Student: A tryptophan sits beside an exposed strand on this target, a TubC N-terminal docking domain-containing protein from Pseudomonadaceae. What does a 64-residue minibinder need there?

The target is: MAAIDYLKQLGLRAQRKGSRVYVSPKARITDDVRRYVKSHRLELLAELSANDGIARKMHWQITLSGKTLCTMIGEPMTHTEALEAARFRWPDAEVQ

The starting binder is: SRKMEIHYLRKIMGPLRSVTPGELDLDGELYPAYNVTLEDGNKYKAMVFFDKNGEPFVAFVRIN

Folding the sequences together gives this model.
Amino acid sequence: MAAIDYLKQLGLRAQRKGSRVYVSPKARITDDVRRYVKSHRLELLAELSANDGIARKMHWQITLSGKTLCTMIGEPMTHTEALEAARFRWPDAEVQ
Amino acid sequence: SRKMEIHYLRKIMGPLRSVTPGELDLDGELYPAYNVTLEDGNKYKAMVFFDKNGEPFVAFVRIN
């Protein structure tokens, strides 16, 4: 289950700005939410990267056989470039 | 080098509280890696690897 799904289930939205995660609406932010966002910052950043088909992003979730393997971060890449980078190490990998 | 990798980890993951040598298990295979604690207290196992063109990447998994 993706980290963003926890926030969505609580009626929250999240945005990435640089290396920071911003959550709204403020009225729905509890201490549990603050702890969750703090403890899942890198995962949330990976999930919140823009993906408009030609956009480049730095954060990629790598899956192998449908299971999450790890998060890959590097220079901004297209989906094709990220896939090639991941498959250099894991030939059957997919990236999101 | 280790110093290069730690510098890159800091660039990518943000401020680091500690970095120690470790291993990362990915799909049953062990990779040399780092046990990383960020200044915010979050902990990861992270490795630096390179693609075919020599471009560096960080692969990480969160630990608790």

Tutor: Every structure and binding outcome here is computed, not measured. Each variant is compared with the template, the best design so far. Initially, the binder's fourth strand pairs with the target's, V58 and F60 forming backbone hydrogen bonds with target I73 and T71.

Student: Take the binder mutations D40E and D51K. Loop residue D40 grazes target K38, and D51, in the third strand, rests on target A85.

Tutor: They are predicted to be tolerated, without gain, so the template stays. E40 contacts target K38 and forms a salt bridge with R41, while K51 keeps A85. Binder E55 approaches target E75, and that repulsion may offset the bridge.

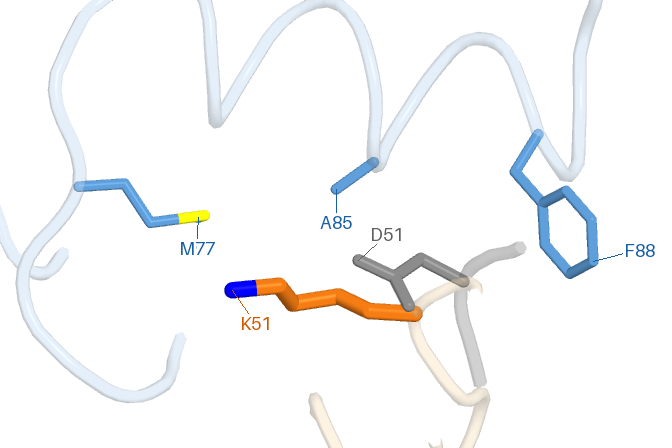
D51K near target M77, A85 and F88, with the old side chain gray, the new orange and the target's residues blue. The close-ups each come from a single predicted structure, whose polar contacts are dashed; only those that persist from model to model count as bonds in the text.

Student: What about F57Y with A59R, in the fourth strand? F57 covers target M72, G74, M77 and A85; A59 just reaches C70, T71 and W90.

Tutor: This is a poorer predicted binder, with no reliable placement. Arginine may fit badly in that largely nonpolar spot, but neither mutation is isolated.

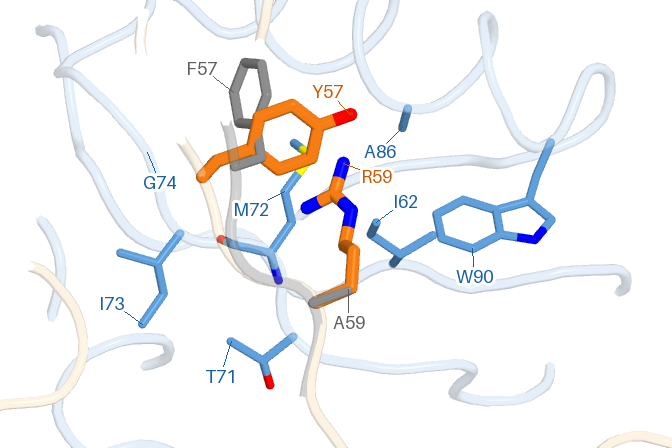
F57Y and A59R overlaid on the template's pose, near target T71, M72 and W90.

Student: And A59M with M47Y, where third-strand M47 brushes target R89?

Tutor: Predicted binding is about unchanged. Y47 hydrogen-bonds to target R89 and M59 lies against C70, M72 and W90, but binder Y31 loses its hydrogen bond to W90. Gains and losses may cancel.

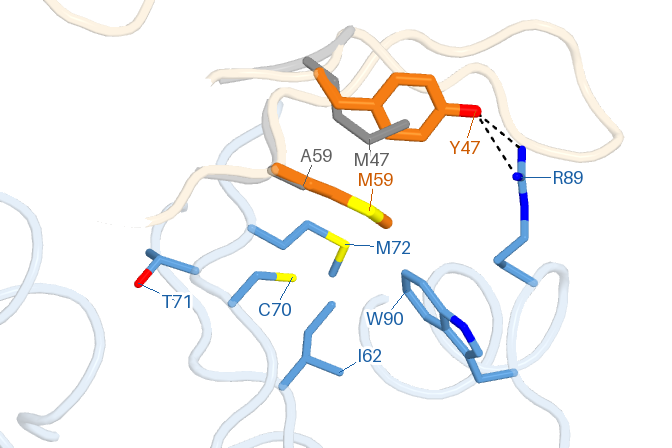
A59M and M47Y with target C70, M72, R89 and W90.

Student: In the binder's helix, I12 leans on target I73. How does I12L fare?

Tutor: It is a far better predicted binder and becomes the template. L12 reaches both I73 and G74, and binder V58 now also packs against I73. Moving the side chain's branch outward probably improves their shared fit.

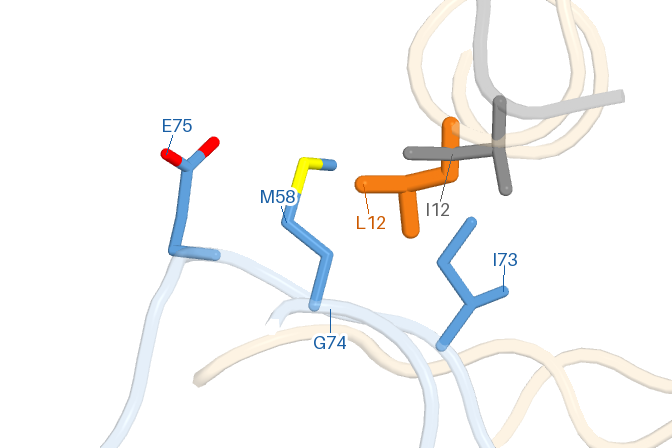
I12L with target M58, I73, G74 and E75.

Student: First-strand L26 contacts target L69, C70 and W90. What does L26F do?

Tutor: It is predicted to be damaging. The ring has the same partners, so the contacts alone don't explain it.

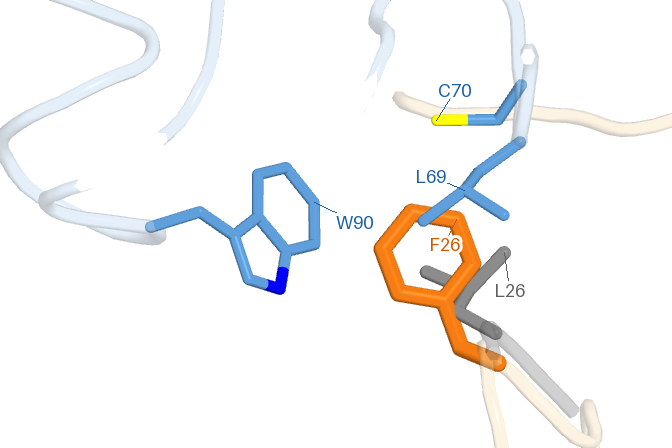
L26F beside target L69, C70 and W90.

Student: What about F57I, replacing the ring over target M72, G74, M77 and A85?

Tutor: The mutation is predicted to be tolerated, but isn't kept. I57 retains only M72, while binder F49 moves from target M72 to W90. The ring's wider reach seems dispensable.

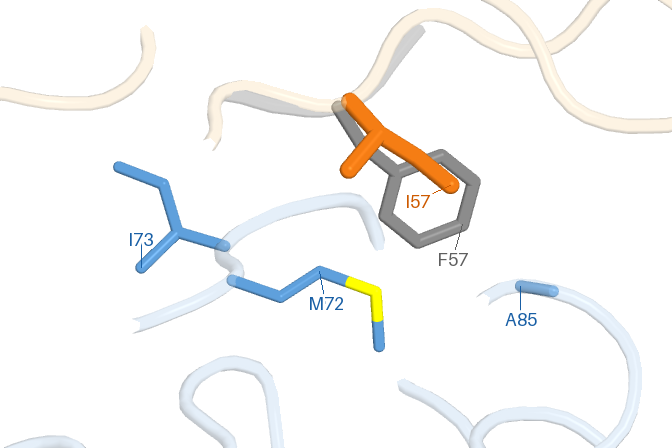
F57I near target M72, I73 and A85.

Student: And L12A, shortening the leucine on target I73 and G74?

Tutor: That gives a poorer predicted binder. A12 keeps I73 but loses G74, and binder V58 stops packing against I73. Leucine's reach apparently holds this cluster together.

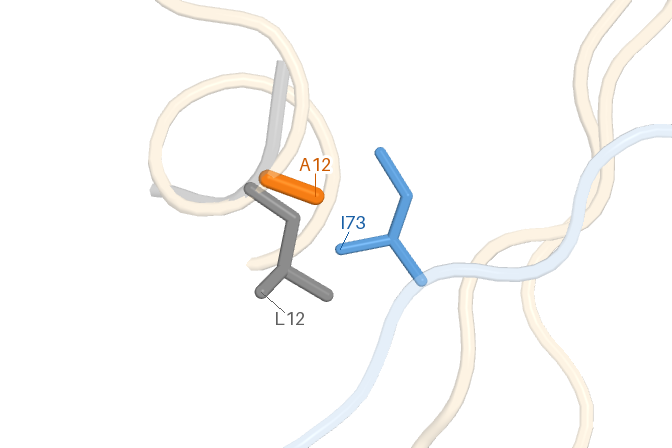
L12A beside target I73.

Student: Consider D51E with K52V. D51 touches target A85, while loop residue K52 forms a salt bridge with target E84 and lies against F88.

Tutor: Together they are predicted to be damaging. E51 hardly reaches A85, V52 has no lasting contact, and binder F57 loses target G74 and M77. Losing lysine's long side chain may matter, though either mutation could be responsible.

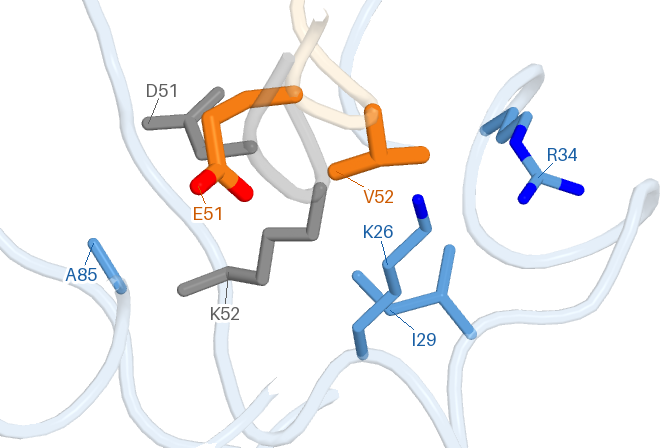
K52V and D51E with target K26, I29, R34 and A85.

Student: F60 lays its ring on target T71 and I73. What happens with F60Y?

Tutor: It is predicted to be tolerated, leaving the template in place. Y60 keeps those contacts and the backbone bond, and adds target L42. The hydroxyl seems to offer little.

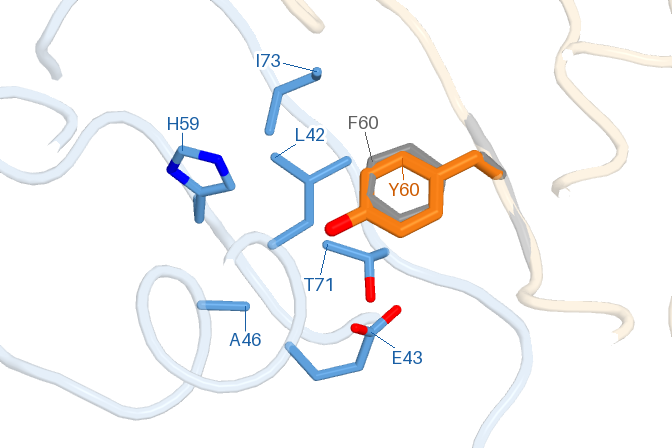
F60Y near target L42, T71 and I73.

Student: What of L12E with F60D? Both old residues touch target I73, with L12 also on G74 and F60 on T71.

Tutor: The variant is a far poorer predicted binder, and its placement is uncertain. Burying carboxylates around nonpolar I73 would plausibly cost them their contact with water, though their separate effects are unknown.

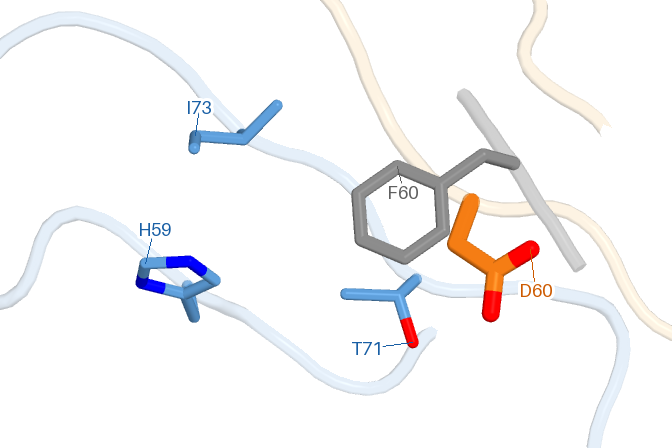
F60D overlaid on the template's pose, near target H59, T71 and I73.

Student: V58 meets target I73 through both backbone and side chain. How about V58L?

Tutor: It is predicted to be severely damaging. L58 keeps both interactions, but binder L12 loses target G74. The longer side chain may disturb the helix's fit.

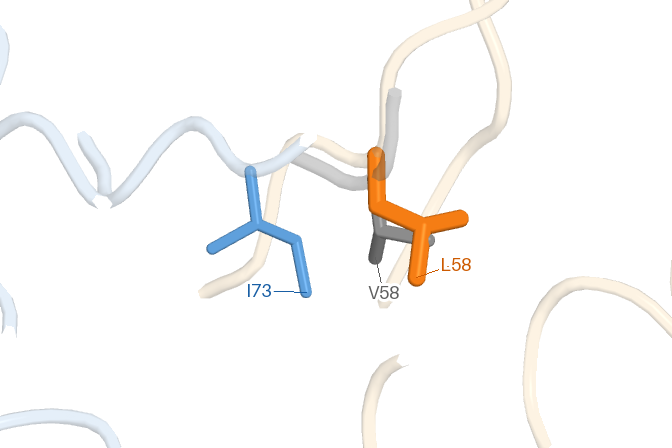
V58L beside target I73.

Student: And A59S, where alanine skims target C70, T71, M72 and W90?

Tutor: A much poorer predicted binder results. The light contacts are unchanged and don't explain it. Perhaps the hydroxyl is buried without a partner, which would fit nonpolar methionine being accepted alongside M47Y.

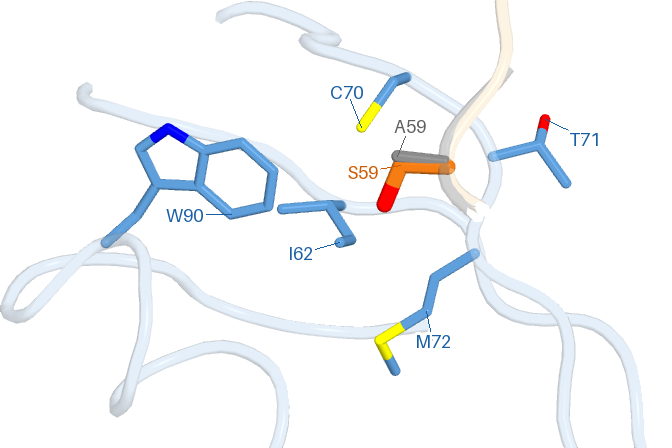
A59S among target C70, T71, M72 and W90.

Student: Suppose F50V accompanies F57Y. Third-strand F50 grazes target F88, and F57 covers the patch around target M72.

Tutor: The pair is predicted to be damaging, although both positions keep their contacts. Both variants containing Y57 fare worse, which casts suspicion on its hydroxyl, but F50V might instead weaken the binder's own packing.

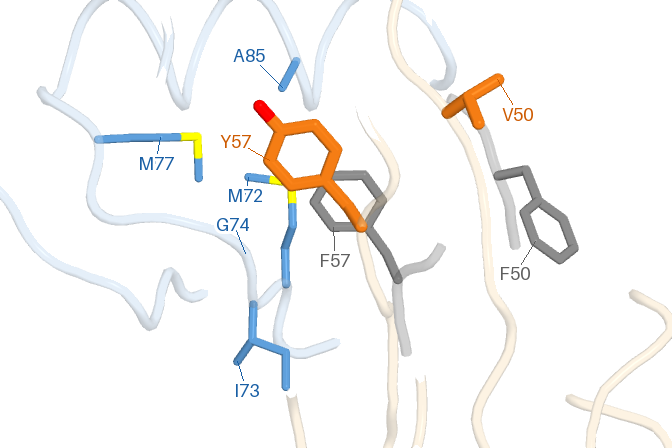
F57Y and F50V with target M72, G74, M77 and A85.

Student: What does F57M do on that same patch?

Tutor: Predicted binding stays level, so the template stands. M57 holds target M72, G74 and M77, losing A85. A flexible nonpolar chain can apparently replace the ring.

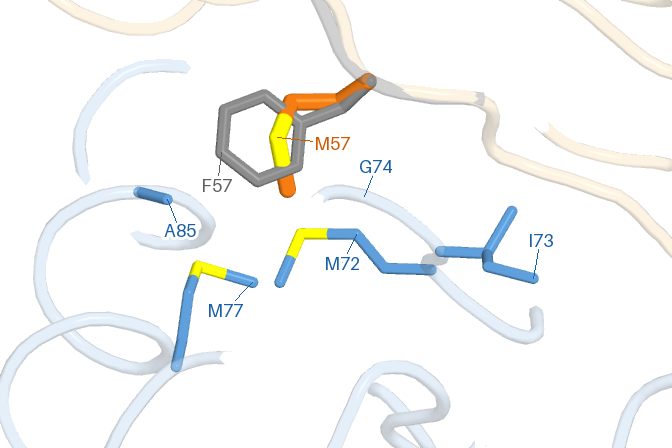
F57M near target M72, G74, M77 and A85.

Student: How about F60A, removing the ring from target T71 and I73?

Tutor: It is predicted to be strongly advantageous and joins I12L in the template. A60 keeps only the backbone bond to T71, but binder M13, D27 and F49 gain contacts with target I73, L64 and W90, respectively. Less bulk probably lets the rest of the binder settle in.

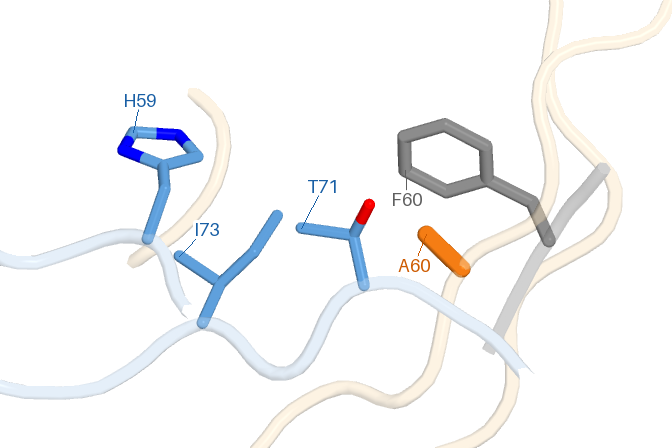
F60A beside target H59, T71 and I73.

Student: Take L38D with F57L. Second-strand L38 has no stable target contact; F57 still spans target M72, G74, M77 and A85.

Tutor: This is a better predicted binder, and both mutations enter the template. D38 has no regular partner and L57 keeps just M72. Binder D51 gains a salt bridge with target K17, and binder A59 settles on target C70. A subtle repositioning may help, but neither mutation can take sole credit.

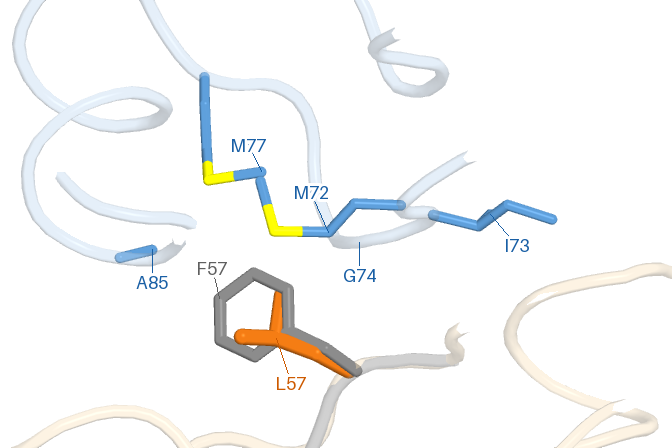
F57L near target M72, G74, M77 and A85.

Student: And D51G, at the aspartate now paired with target K17?

Tutor: It is predicted to be tolerated, but isn't carried forward. G51 merely brushes target F88, and both the K17 bridge and binder K52's bridge to target E84 disappear. These charge pairs probably contribute little.

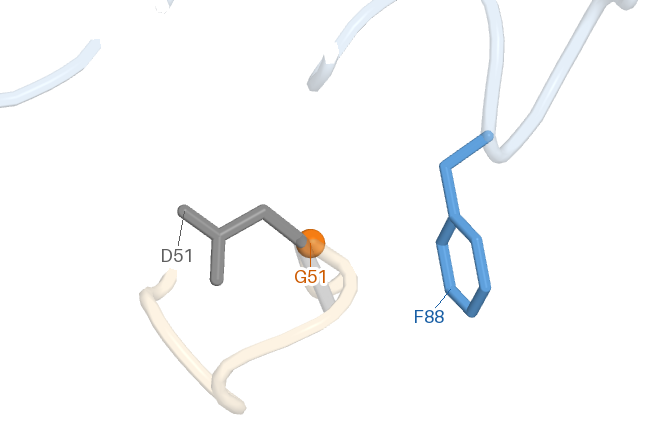
D51G near target F88.

Student: What about L57G, where leucine rests on target M72?

Tutor: That is a far poorer predicted binder. G57 scarcely reaches target I73, and the binder shifts, losing its F49, D51 and A59 contacts with target W90, K17 and C70. Glycine likely removes an anchor and loosens the strand.

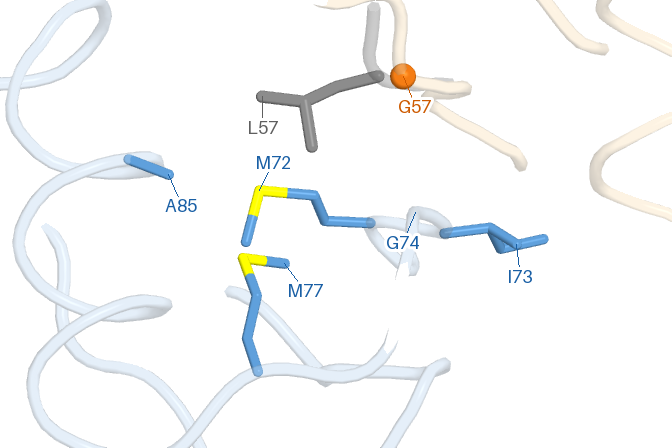
L57G with target M72, I73, G74 and M77.

Student: Which design comes out best overall?

Tutor: The one carrying I12L, L38D, F57L and F60A. It is a far better predicted binder than the start, with a confidently modelled interface.

Its sequence is: SRKMEIHYLRKLMGPLRSVTPGELDLDGELYPAYNVTDEDGNKYKAMVFFDKNGEPLVAAVRIN

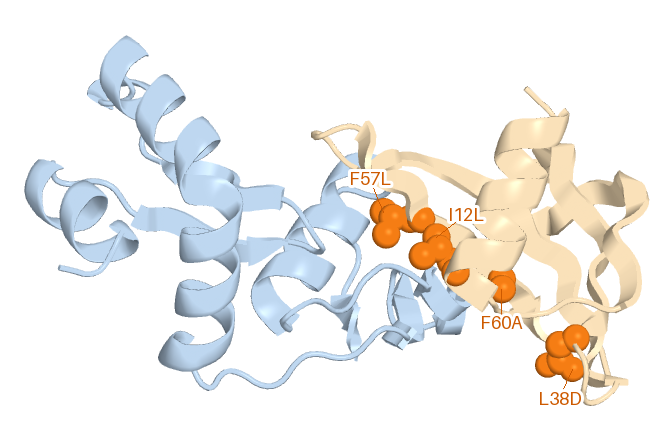
The final complex, with the target pale blue, the binder pale orange and side chains differing from the start as orange spheres.

Student: So what does this target want from a binder?

Tutor: The predictions favor a paired strand surrounded by well-fitted nonpolar side chains. Binder V58 and A60 bond to the backbone of target I73 and T71, while binder L12 and M13 cover target G74 and I73. Binder L26 and F49 meet the target's tryptophan, W90.

On the binder, they favor leucine at 12 and 26, valine at 58, and alanine at 59 and 60. Position 57 needs a substantial nonpolar side chain against target M72, though not necessarily a ring. K52 may be worth keeping, but the salt bridges look secondary.

They argue against alanine at 12, phenylalanine at 26, glycine at 57, leucine at 58 and serine at 59. Less certainly, because those mutations come in pairs, they also disfavor tyrosine at 57 and charged side chains at 12, 59 and 60.